# A nanobody against a Domibacillus aminovorans sporulation protein

An isoleucine lies at the heart of this site, in a stretch of strand where greasy side chains are flanked by glutamates. It belongs to the target, a sporulation protein from Domibacillus aminovorans, and the sequence shown may be just one domain of it. Every structure and every verdict on binding here comes from computation, with no experimental measurement behind it.

Target sequence: MIRVFRSLIGSVSGKASINLTLDTNEFLPGEKVNGYFSIKGGSFKQQLNRLECDLVVTGKQKQAEELIGEGITILTSRSIDPHASSRIPFTFQLPNGLTPSSNVCQYRFRTKLTFSNGDKRVDHDQIKILTSKTENISS

Starting nanobody: QVQLVESGGGLVRTGGSLRLSCAASGSSSSSYIFKWYRQAPGLQREWIATIYLSGKTNYASSVEGRFTGSRENEETVYLYLNNLEPEDTAVYYCEVFAVSEVRSYWGQGTQVTVSS

The predicted pose of the binder on its target:
């Protein structure tokens, strides 16, 4: 049932790939984000040392990003066999007072894989933080 | 335009404690992330702590276990400096990142001096 959005990079390059799938990509401040990572092995065995996923914000020019909150950090020394698939649950508690998204304030989940040979994979998955409007219905 | 006020610095003996504070004002619609830095004479500015929106705080290894950051409210944070050593002598700076502007502002700094 749950597939709202994904970014798939690297599966054709022979290297391992990662995809973050979220239940939805629009949230009110304070909501819990749910989803999972899909990690797919490439053409050769790779040793994964680290998986990180954090919420970041970037400006209009998207040149720099600022960490808003840390999501998950998994330190490991496990092998990813060729063409193997695995899923890792993901959840993230959005802050209650989080500023809504705008054309100059855009939020992304930044996922980083770090392998033992020093290779890194980075991917971004944009989300939208909505203005709270349900609190105004009764007036 | 966000303005910052740091306070709480001073002279303290080795083993002593201080509480620094940083208060932001000027923007009513932004969330704030606070960071603490210090700069000893002749050295480059060193990051020491980040206080996130939730109040979660990350520390540099040089101060972890001795310094504690906390968020009083959306506009004010503290940095508790414990077990101070002469090497902690520095000007301590607060940086605030205003999320709505994707922009940082800096305070003037507050002097901490640790005597033997």
């Amino acid at each position: 049932m749950i597939r709202v959005f994904r970014s798939l990079i690297g599966s054709v390059s022979g290297k391992a790939s990662i995809n973050l799938t979220l239940d939805t990509n629009e949230f009110l401040p304070g909501e819990k984000v749910n989803g999972y990572f899909s990690i797919k092995g490439g053409s050769f065995k790779q040793q994964l040392n680290r998986l990180e996923c954090d919420l970041v914000v970037t400006g209009k020019q998207k040149q720099a990003e600022e960490l808003i909150g840390e999501g998950i950090t998994i330190l490991t020394s496990r092998s990813i066999d060729p063409h193997a698939s695995s899923r890792i649950p993901f959840t993230f508690q959005l802050p209650n007072g989080l500023t809504p998204s705008s054309n100059v304030c855009q939020y992304r989940f930044r996922t980083k894989l770090t392998f033992s040979n020093g290779d890194k994979r980075v991917d971004h998955d944009q989300i939208k933080i909505l203005t709270s409007k349900t609190e105004n219905i009764s007036s | 335009q966000v303005q910052l006020v740091e306070s709480g610095g001073g002279l303290v003996r080795t083993g002593g404690s201080l509480r620094l504070s940083c208060a932001a004002s000027g923007s009513s619609s932004s969330s704030y992330i606070f960071k603490w830095y210090r700069q000893a004479p002749g050295l480059q500015r060193e990051w020491i702590a980040t206080i996130y929106l939730s109040g979660k705080t990350n520390y540099a290894s040089s101060v972890e276990g001795r310094f504690t950051g906390s968020r009083e409210n959306e506009e004010t944070v503290y940095l508790y400096l414990n077990n101070l050593e002469p090497e902690d002598t520095a000007v301590y700076y607060c940086e605030v990142f205003a999320v709505s502007e994707v922009r940082s502002y800096w305070g003037q700094g507050t002097q901490v001096t640790v005597s033997s």

Residues are numbered sequentially along each chain, without an antibody numbering scheme. The nanobody approaches the target with its three binding loops, CDR1, CDR2 and CDR3. Each variant is made from the best design so far and compared with it.

## Ile33Pro

In the computational model, does Ile33Pro tighten or loosen the complex?

Result: It loosens it greatly. The binder's Ile33, in CDR1, rests against the target's Ile68, but with proline the model finds no reliable binding arrangement. Proline restricts the backbone and lacks an amide hydrogen, so it may distort this part of the binder. The starting design stays.

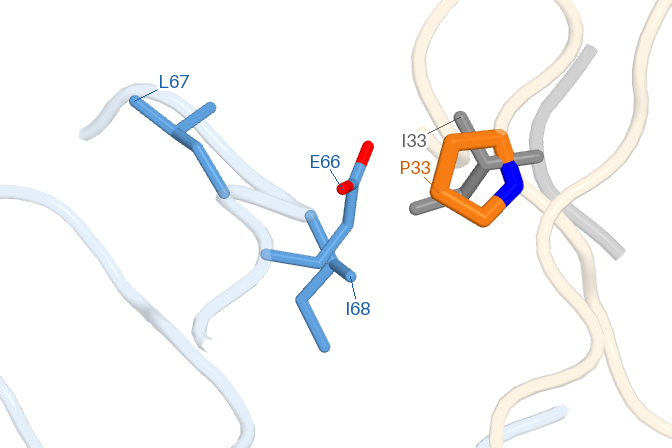
Ile33Pro beside the target's Glu66, Leu67 and Ile68, with the old side chain in gray, the new one in orange and target residues in blue. The close-ups each come from a single predicted structure, whose polar contacts are dashed; some don't hold up in repeat predictions, and the text doesn't count them.

## Leu53Val and Val102Phe

Do Leu53Val and Val102Phe together tend to improve or spoil predicted binding?

Result: They tend to improve it. In CDR2, Val53 keeps leucine's contact with the target's Pro95. In CDR3, Val102 touches the target's Thr58, Gly59 and Cys105, whereas Phe102 leaves Cys105 and spreads over Val57, Thr58, Gly59, Ala64 and Glu65. The binder's Val99 also gains the target's Thr99, while its Tyr52 loses Ile68.

A flat ring plausibly suits this patch of mostly small residues, but the two mutations cannot be credited separately. Both are carried forward.

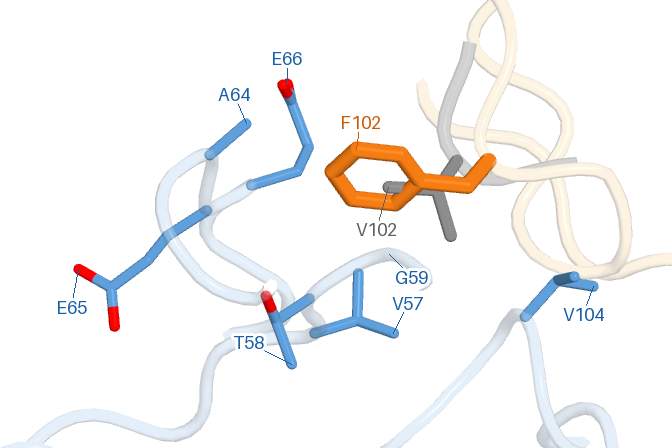
Val102Phe with the target's Val57 to Gly59, Ala64 to Glu66 and Val104.

## Ser31Val and Phe102Asn

Would the variant with Ser31Val and Phe102Asn be a stronger or a weaker candidate for binding?

Result: Much weaker, by prediction. The binder's Ser31, in CDR1, hydrogen-bonds to the backbone of the target's Gly97 and Thr99 and to the Thr99 side chain. Valine has no hydroxyl to offer, and asparagine replaces the broad Phe102 ring with a small polar group. Either could explain why no dependable complex emerges, and neither is kept.

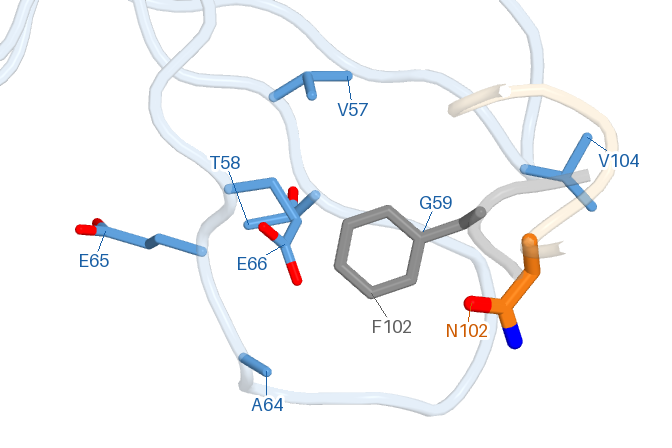
Phe102Asn with the target's Val57 to Gly59, Ala64 to Glu66 and Val104.

## Asn58Arg

Would you expect Asn58Arg to loosen the binder's hold?

Result: Yes, the predicted hold loosens. The hydrogen bond from Asn58 in CDR2 to the target's Glu70 becomes a salt bridge. That sounds attractive, but the binder's Lys56 already pairs with Glu70, so another long, positive side chain may bring more crowding than benefit. Asn58 stays.

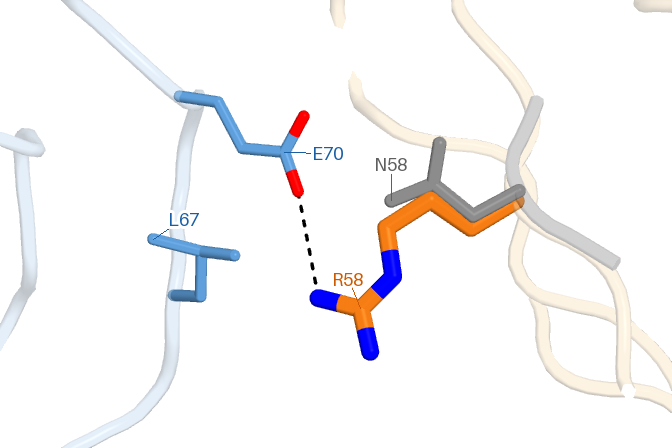
Asn58Arg near the target's Leu67 and Glu70.

## Ser30Asn and Phe102Trp

Do Ser30Asn and Phe102Trp tighten or loosen the modelled complex?

Result: They loosen it sharply. Ser30 in CDR1 only grazes the target's Thr99, while the binder's Phe102 covers the patch around the target's Gly59 and Ala64. After the mutations, the binder cannot be placed with confidence. Tryptophan may be too bulky, though an effect of asparagine cannot be excluded. Both are dropped.

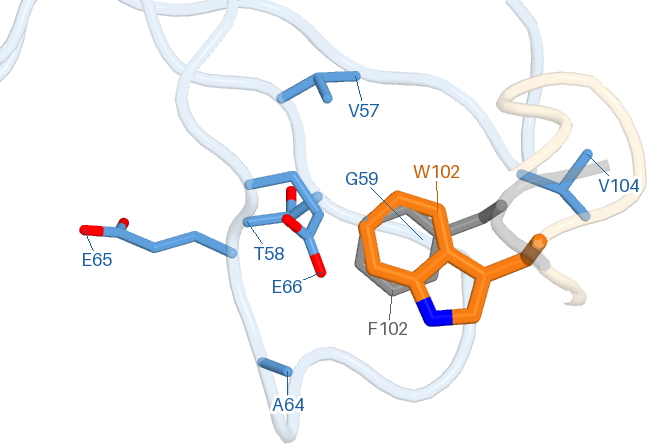
Phe102Trp with the target's Val57 to Gly59, Ala64 to Glu66 and Val104.

## Ser31Asp

Could you tell me whether Ser31Asp tends to improve or spoil binding?

Result: It is predicted to spoil it badly. The binder's Asp31 still hydrogen-bonds to the target's Thr99, but loses serine's bond to the Gly97 backbone and its own backbone bond to Thr99. In CDR3, Val99 leaves the target's Thr99 and Tyr107, while Ser100 settles against Thr99. Serine can both donate and accept hydrogen bonds, whereas a charged aspartate side chain only accepts, which may suit this loop poorly. Ser31 stays.

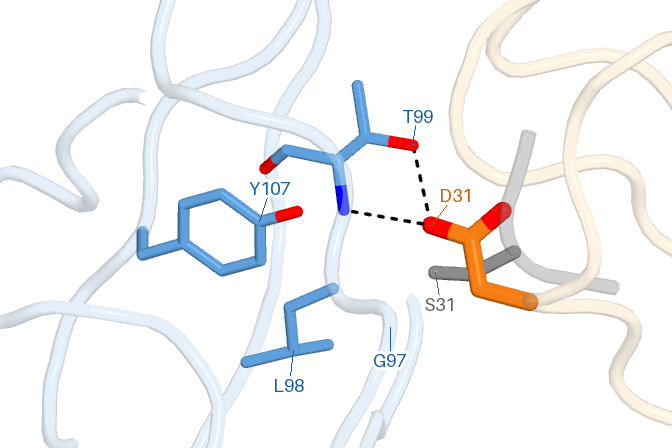
Ser31Asp with the target's Gly97, Leu98, Thr99 and Tyr107.

## Tyr52Arg

Would Tyr52Arg make a stronger or a weaker candidate?

Result: Weaker, the model suggests. In CDR2, Arg52 lies against the target's Leu67 as tyrosine does, and adds a hydrogen bond to its backbone. However, the binder's Asn58 loses its bond to the target's Glu70. A charged group here may disturb the neighbouring polar contacts, and the mutation is set aside.

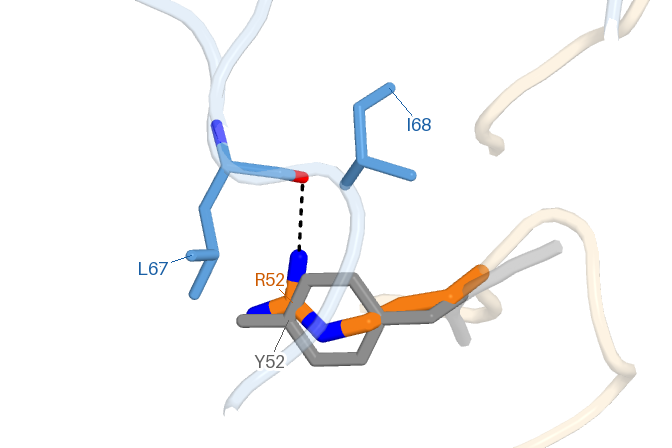
Tyr52Arg beside the target's Leu67 and Ile68.

## Ser100Leu

Is Ser100Leu expected to loosen the hold on the target?

Result: Yes, the modelled hold is far looser. Ser100 in CDR3 just brushes the target's Thr99, Val104 and Cys105. Leucine presses against Thr99, but the binder's neighbouring Val99 loses the target's Tyr107. The added bulk may nudge the loop out of place, so serine is retained.

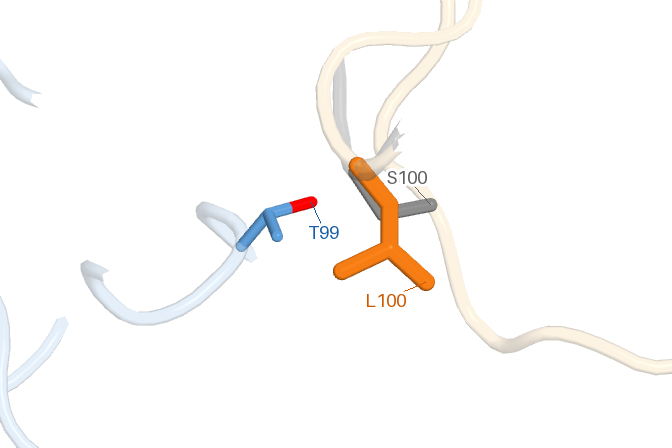
Ser100Leu beside the target's Thr99.

## Phe102Leu

In the model, does Phe102Leu tighten or loosen the complex?

Result: It loosens it severely. With the binder's ring gone from the target's Val57, Thr58, Gly59, Ala64 and Glu65, no trustworthy complex is found. This mutation comes alone, so it shows that being hydrophobic is not enough here. Shape probably matters, since the smaller valine does allow a complex in the starting design. Phe102 stays.

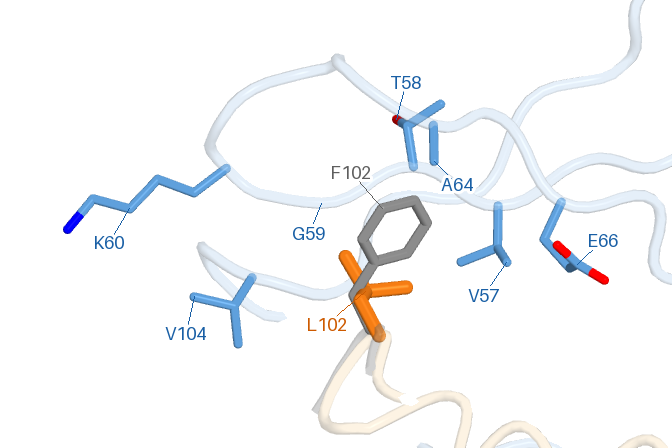
Phe102Leu with the target's Val57 to Lys60, Ala64, Glu66 and Val104.

## Tyr52Leu

Does Tyr52Leu tend to improve or spoil predicted binding?

Result: It seems to do neither. Leucine takes over the contact between the binder's Tyr52 and the target's Leu67. At this stage an uncharged, hydrophobic side chain appears sufficient, with no need for the ring or hydroxyl. The best design so far keeps tyrosine.

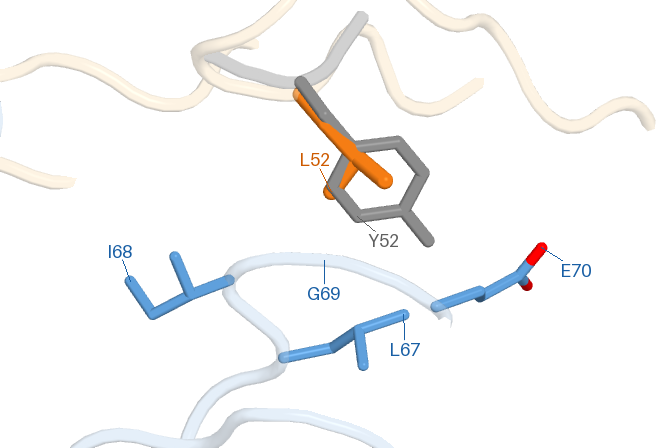
Tyr52Leu with the target's Leu67, Ile68, Gly69 and Glu70.

## Ile33Val

Would the Ile33Val variant be a stronger or a weaker candidate?

Result: Stronger, according to the prediction. The binder's Val33 still meets the target's Ile68, but the contacts around it change. In CDR2, Tyr52 now reaches the target's Ile68 and Glu70, and Val53 forms a backbone-to-backbone hydrogen bond with Ile68. In CDR3, Val99 gives up its contact with Ile68.

Removing one methyl group, while keeping a branched shape and an ordinary backbone, probably lets CDR2 sit closer to the target's strand. This variant becomes the best design so far.

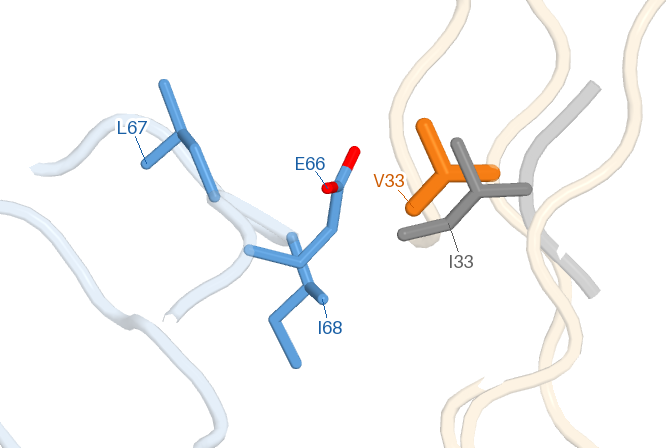
Ile33Val beside the target's Glu66, Leu67 and Ile68.

## Val99Leu and Phe102Val

Would you expect Val99Leu and Phe102Val to loosen the binder's hold?

Result: Yes, the predicted hold is much looser. The binder shifts on the target. Its Val99 sits against the target's Thr99, Cys105 and Tyr107, whereas Leu99 moves to Pro95 and Leu98. Its Val102 touches the target's Val57, Thr99 and Cys105, abandoning most of phenylalanine's patch.

The binder's Leu99 and Ser100 make backbone hydrogen bonds to the target's Thr99, but its Ser31 loses the bonds involving backbone atoms. The binder's Glu95 also approaches the target's Glu66, a like charge. These costs probably outweigh the new bonds, though either mutation could drive the shift. Neither is kept.

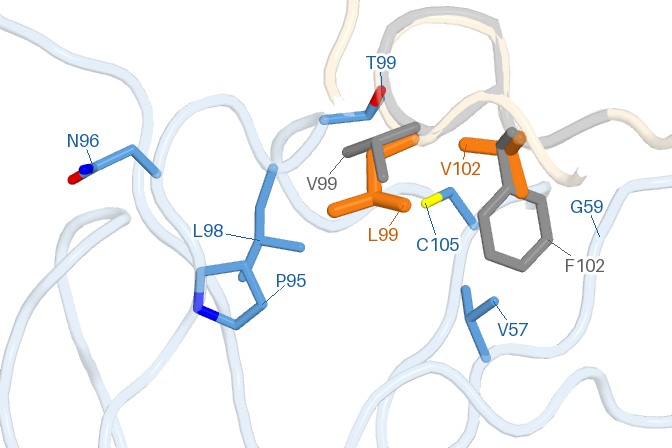
Phe102Val and Val99Leu, with the old binder laid onto the new pose, among the target's Val57, Gly59, Pro95, Leu98, Thr99 and Cys105.

## Ser29Leu and Phe97Arg

Do Ser29Leu and Phe97Arg tighten or loosen the computed complex?

Result: They loosen it drastically. Ser29 in CDR1 has no consistent target contact, while Phe97 in CDR3 lies against the target's Val57 and Glu66. Arginine might seem a good partner for that glutamate, yet the model settles on no convincing complex. Losing the ring is a plausible cause, although leucine could also disturb CDR1. Both are discarded.

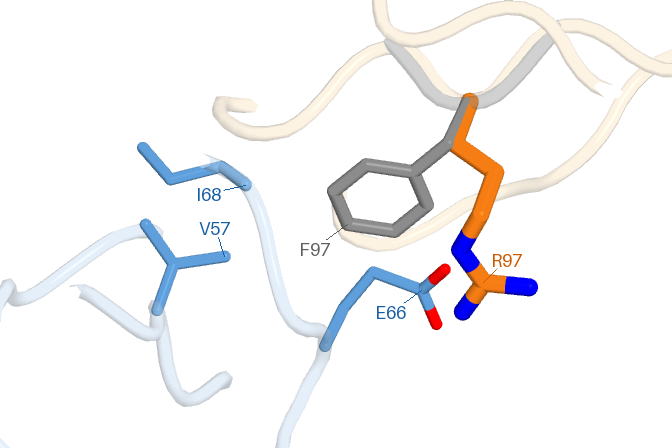
Phe97Arg, with the variant laid onto the earlier design's pose, near the target's Val57, Glu66 and Ile68.

## Phe97Val

Could you say whether Phe97Val tends to improve or spoil binding?

Result: It spoils predicted binding considerably. The binder's Val97 still touches the target's Glu66 but no longer reaches Val57. The binder's Val99 takes up that contact and loses the target's Thr99 and Cys105. CDR3 seems to rearrange to fill the space left by the ring, so Phe97 stays.

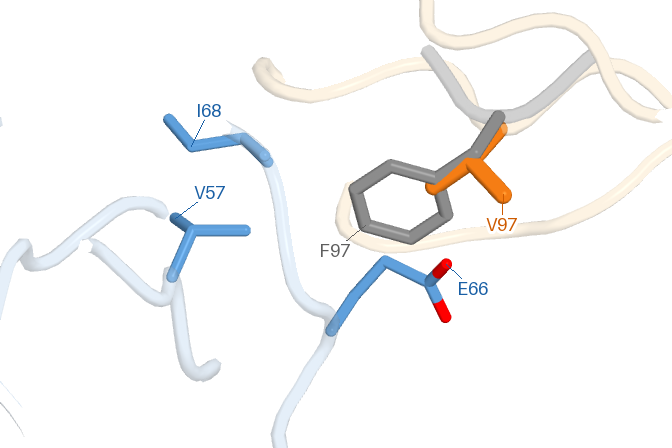
Phe97Val near the target's Val57, Glu66 and Ile68.

## Val53Tyr and Lys56Ile

Would Val53Tyr with Lys56Ile give a stronger or a weaker candidate?

Result: Far weaker, in the model. In CDR2, Val53 touches the target's Pro95 and bonds to the Ile68 backbone, while Lys56 lies against Glu70 and forms a salt bridge with it. The variant yields no credible placement. Isoleucine cannot make that salt bridge and tyrosine adds bulk, but their effects cannot be separated. Neither is carried forward.

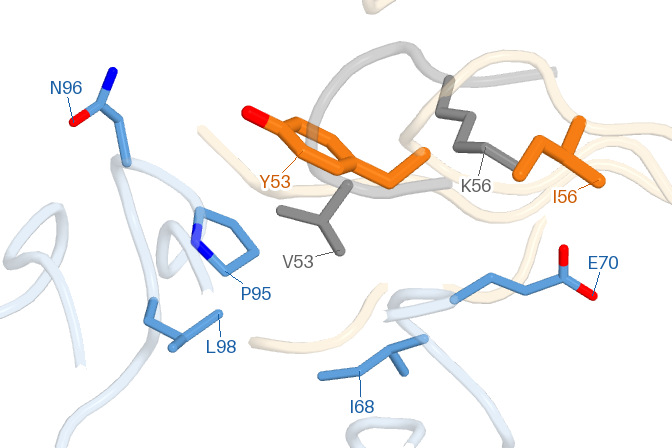
Val53Tyr and Lys56Ile with the target's Ile68, Glu70, Pro95, Asn96 and Leu98.

## Val53Tyr and Phe102His

Are Val53Tyr and Phe102His expected to loosen the hold?

Result: Yes, the computed hold loosens greatly. The binder's Tyr53 touches the target's Ile68 and Pro95 but lacks valine's backbone bond. Its His102 meets the target's Thr58, Gly59 and Gln63 and hydrogen-bonds to the Gly59 and Ala64 backbone, while losing Val57 and Glu65.

Elsewhere, the binder's Ser31 loses its backbone bond to the target's Thr99, and its Val99 leaves Thr99 and Cys105. The new polar contacts apparently do not compensate, though neither mutation can be blamed alone. Both are dropped.

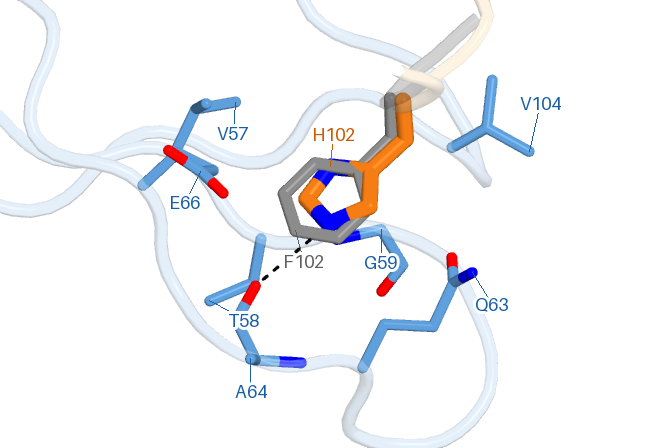
Phe102His with the target's Val57 to Gly59, Gln63, Ala64, Glu66 and Val104.

## The final design

The best design overall carries Ile33Val, Leu53Val and Val102Phe. It is predicted to bind far better than the starting nanobody, and its interface is modelled with confidence.

Final sequence: QVQLVESGGGLVRTGGSLRLSCAASGSSSSSYVFKWYRQAPGLQREWIATIYVSGKTNYASSVEGRFTGSRENEETVYLYLNNLEPEDTAVYYCEVFAVSEFRSYWGQGTQVTVSS

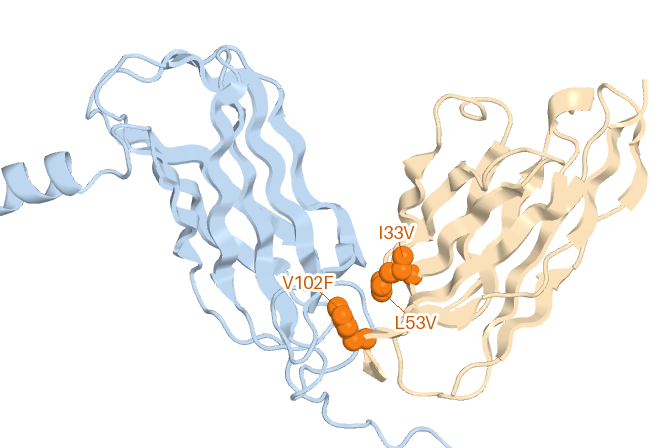
The whole final complex, with the target in pale blue, the binder in pale orange and the side chains that differ from the start as orange spheres.

## What this target wants

Along the target's strand around Ile68, the predictions favor compact hydrophobic side chains. The binder's Val33 touches Ile68, and its Val53 bonds to that residue's backbone while resting on Pro95. Binder position 52 needs to cover the target's Leu67, which tyrosine and leucine did equally well when compared.

In CDR3, the predictions favor phenylalanine at 97, against the target's Val57 and Glu66, and at 102, over the patch around Gly59 and Ala64. Between them, the binder's Val99 meets the target's Thr99, Cys105 and Tyr107, and its neighbour at 100 fares better as a small serine.

The favored polar contacts come from the binder's Ser31, bonded to the target's Gly97 and Thr99, and from its Lys56 and Asn58 at Glu70. The binder's Lys35 pairs with the target's Glu66, though it is never varied.

The predictions argue against proline at binder position 33, aspartate at 31, leucine at 100 and aliphatic replacements for either phenylalanine. They also discourage arginine at 52 or 58, where an added hydrogen bond or salt bridge comes with weaker modelled binding.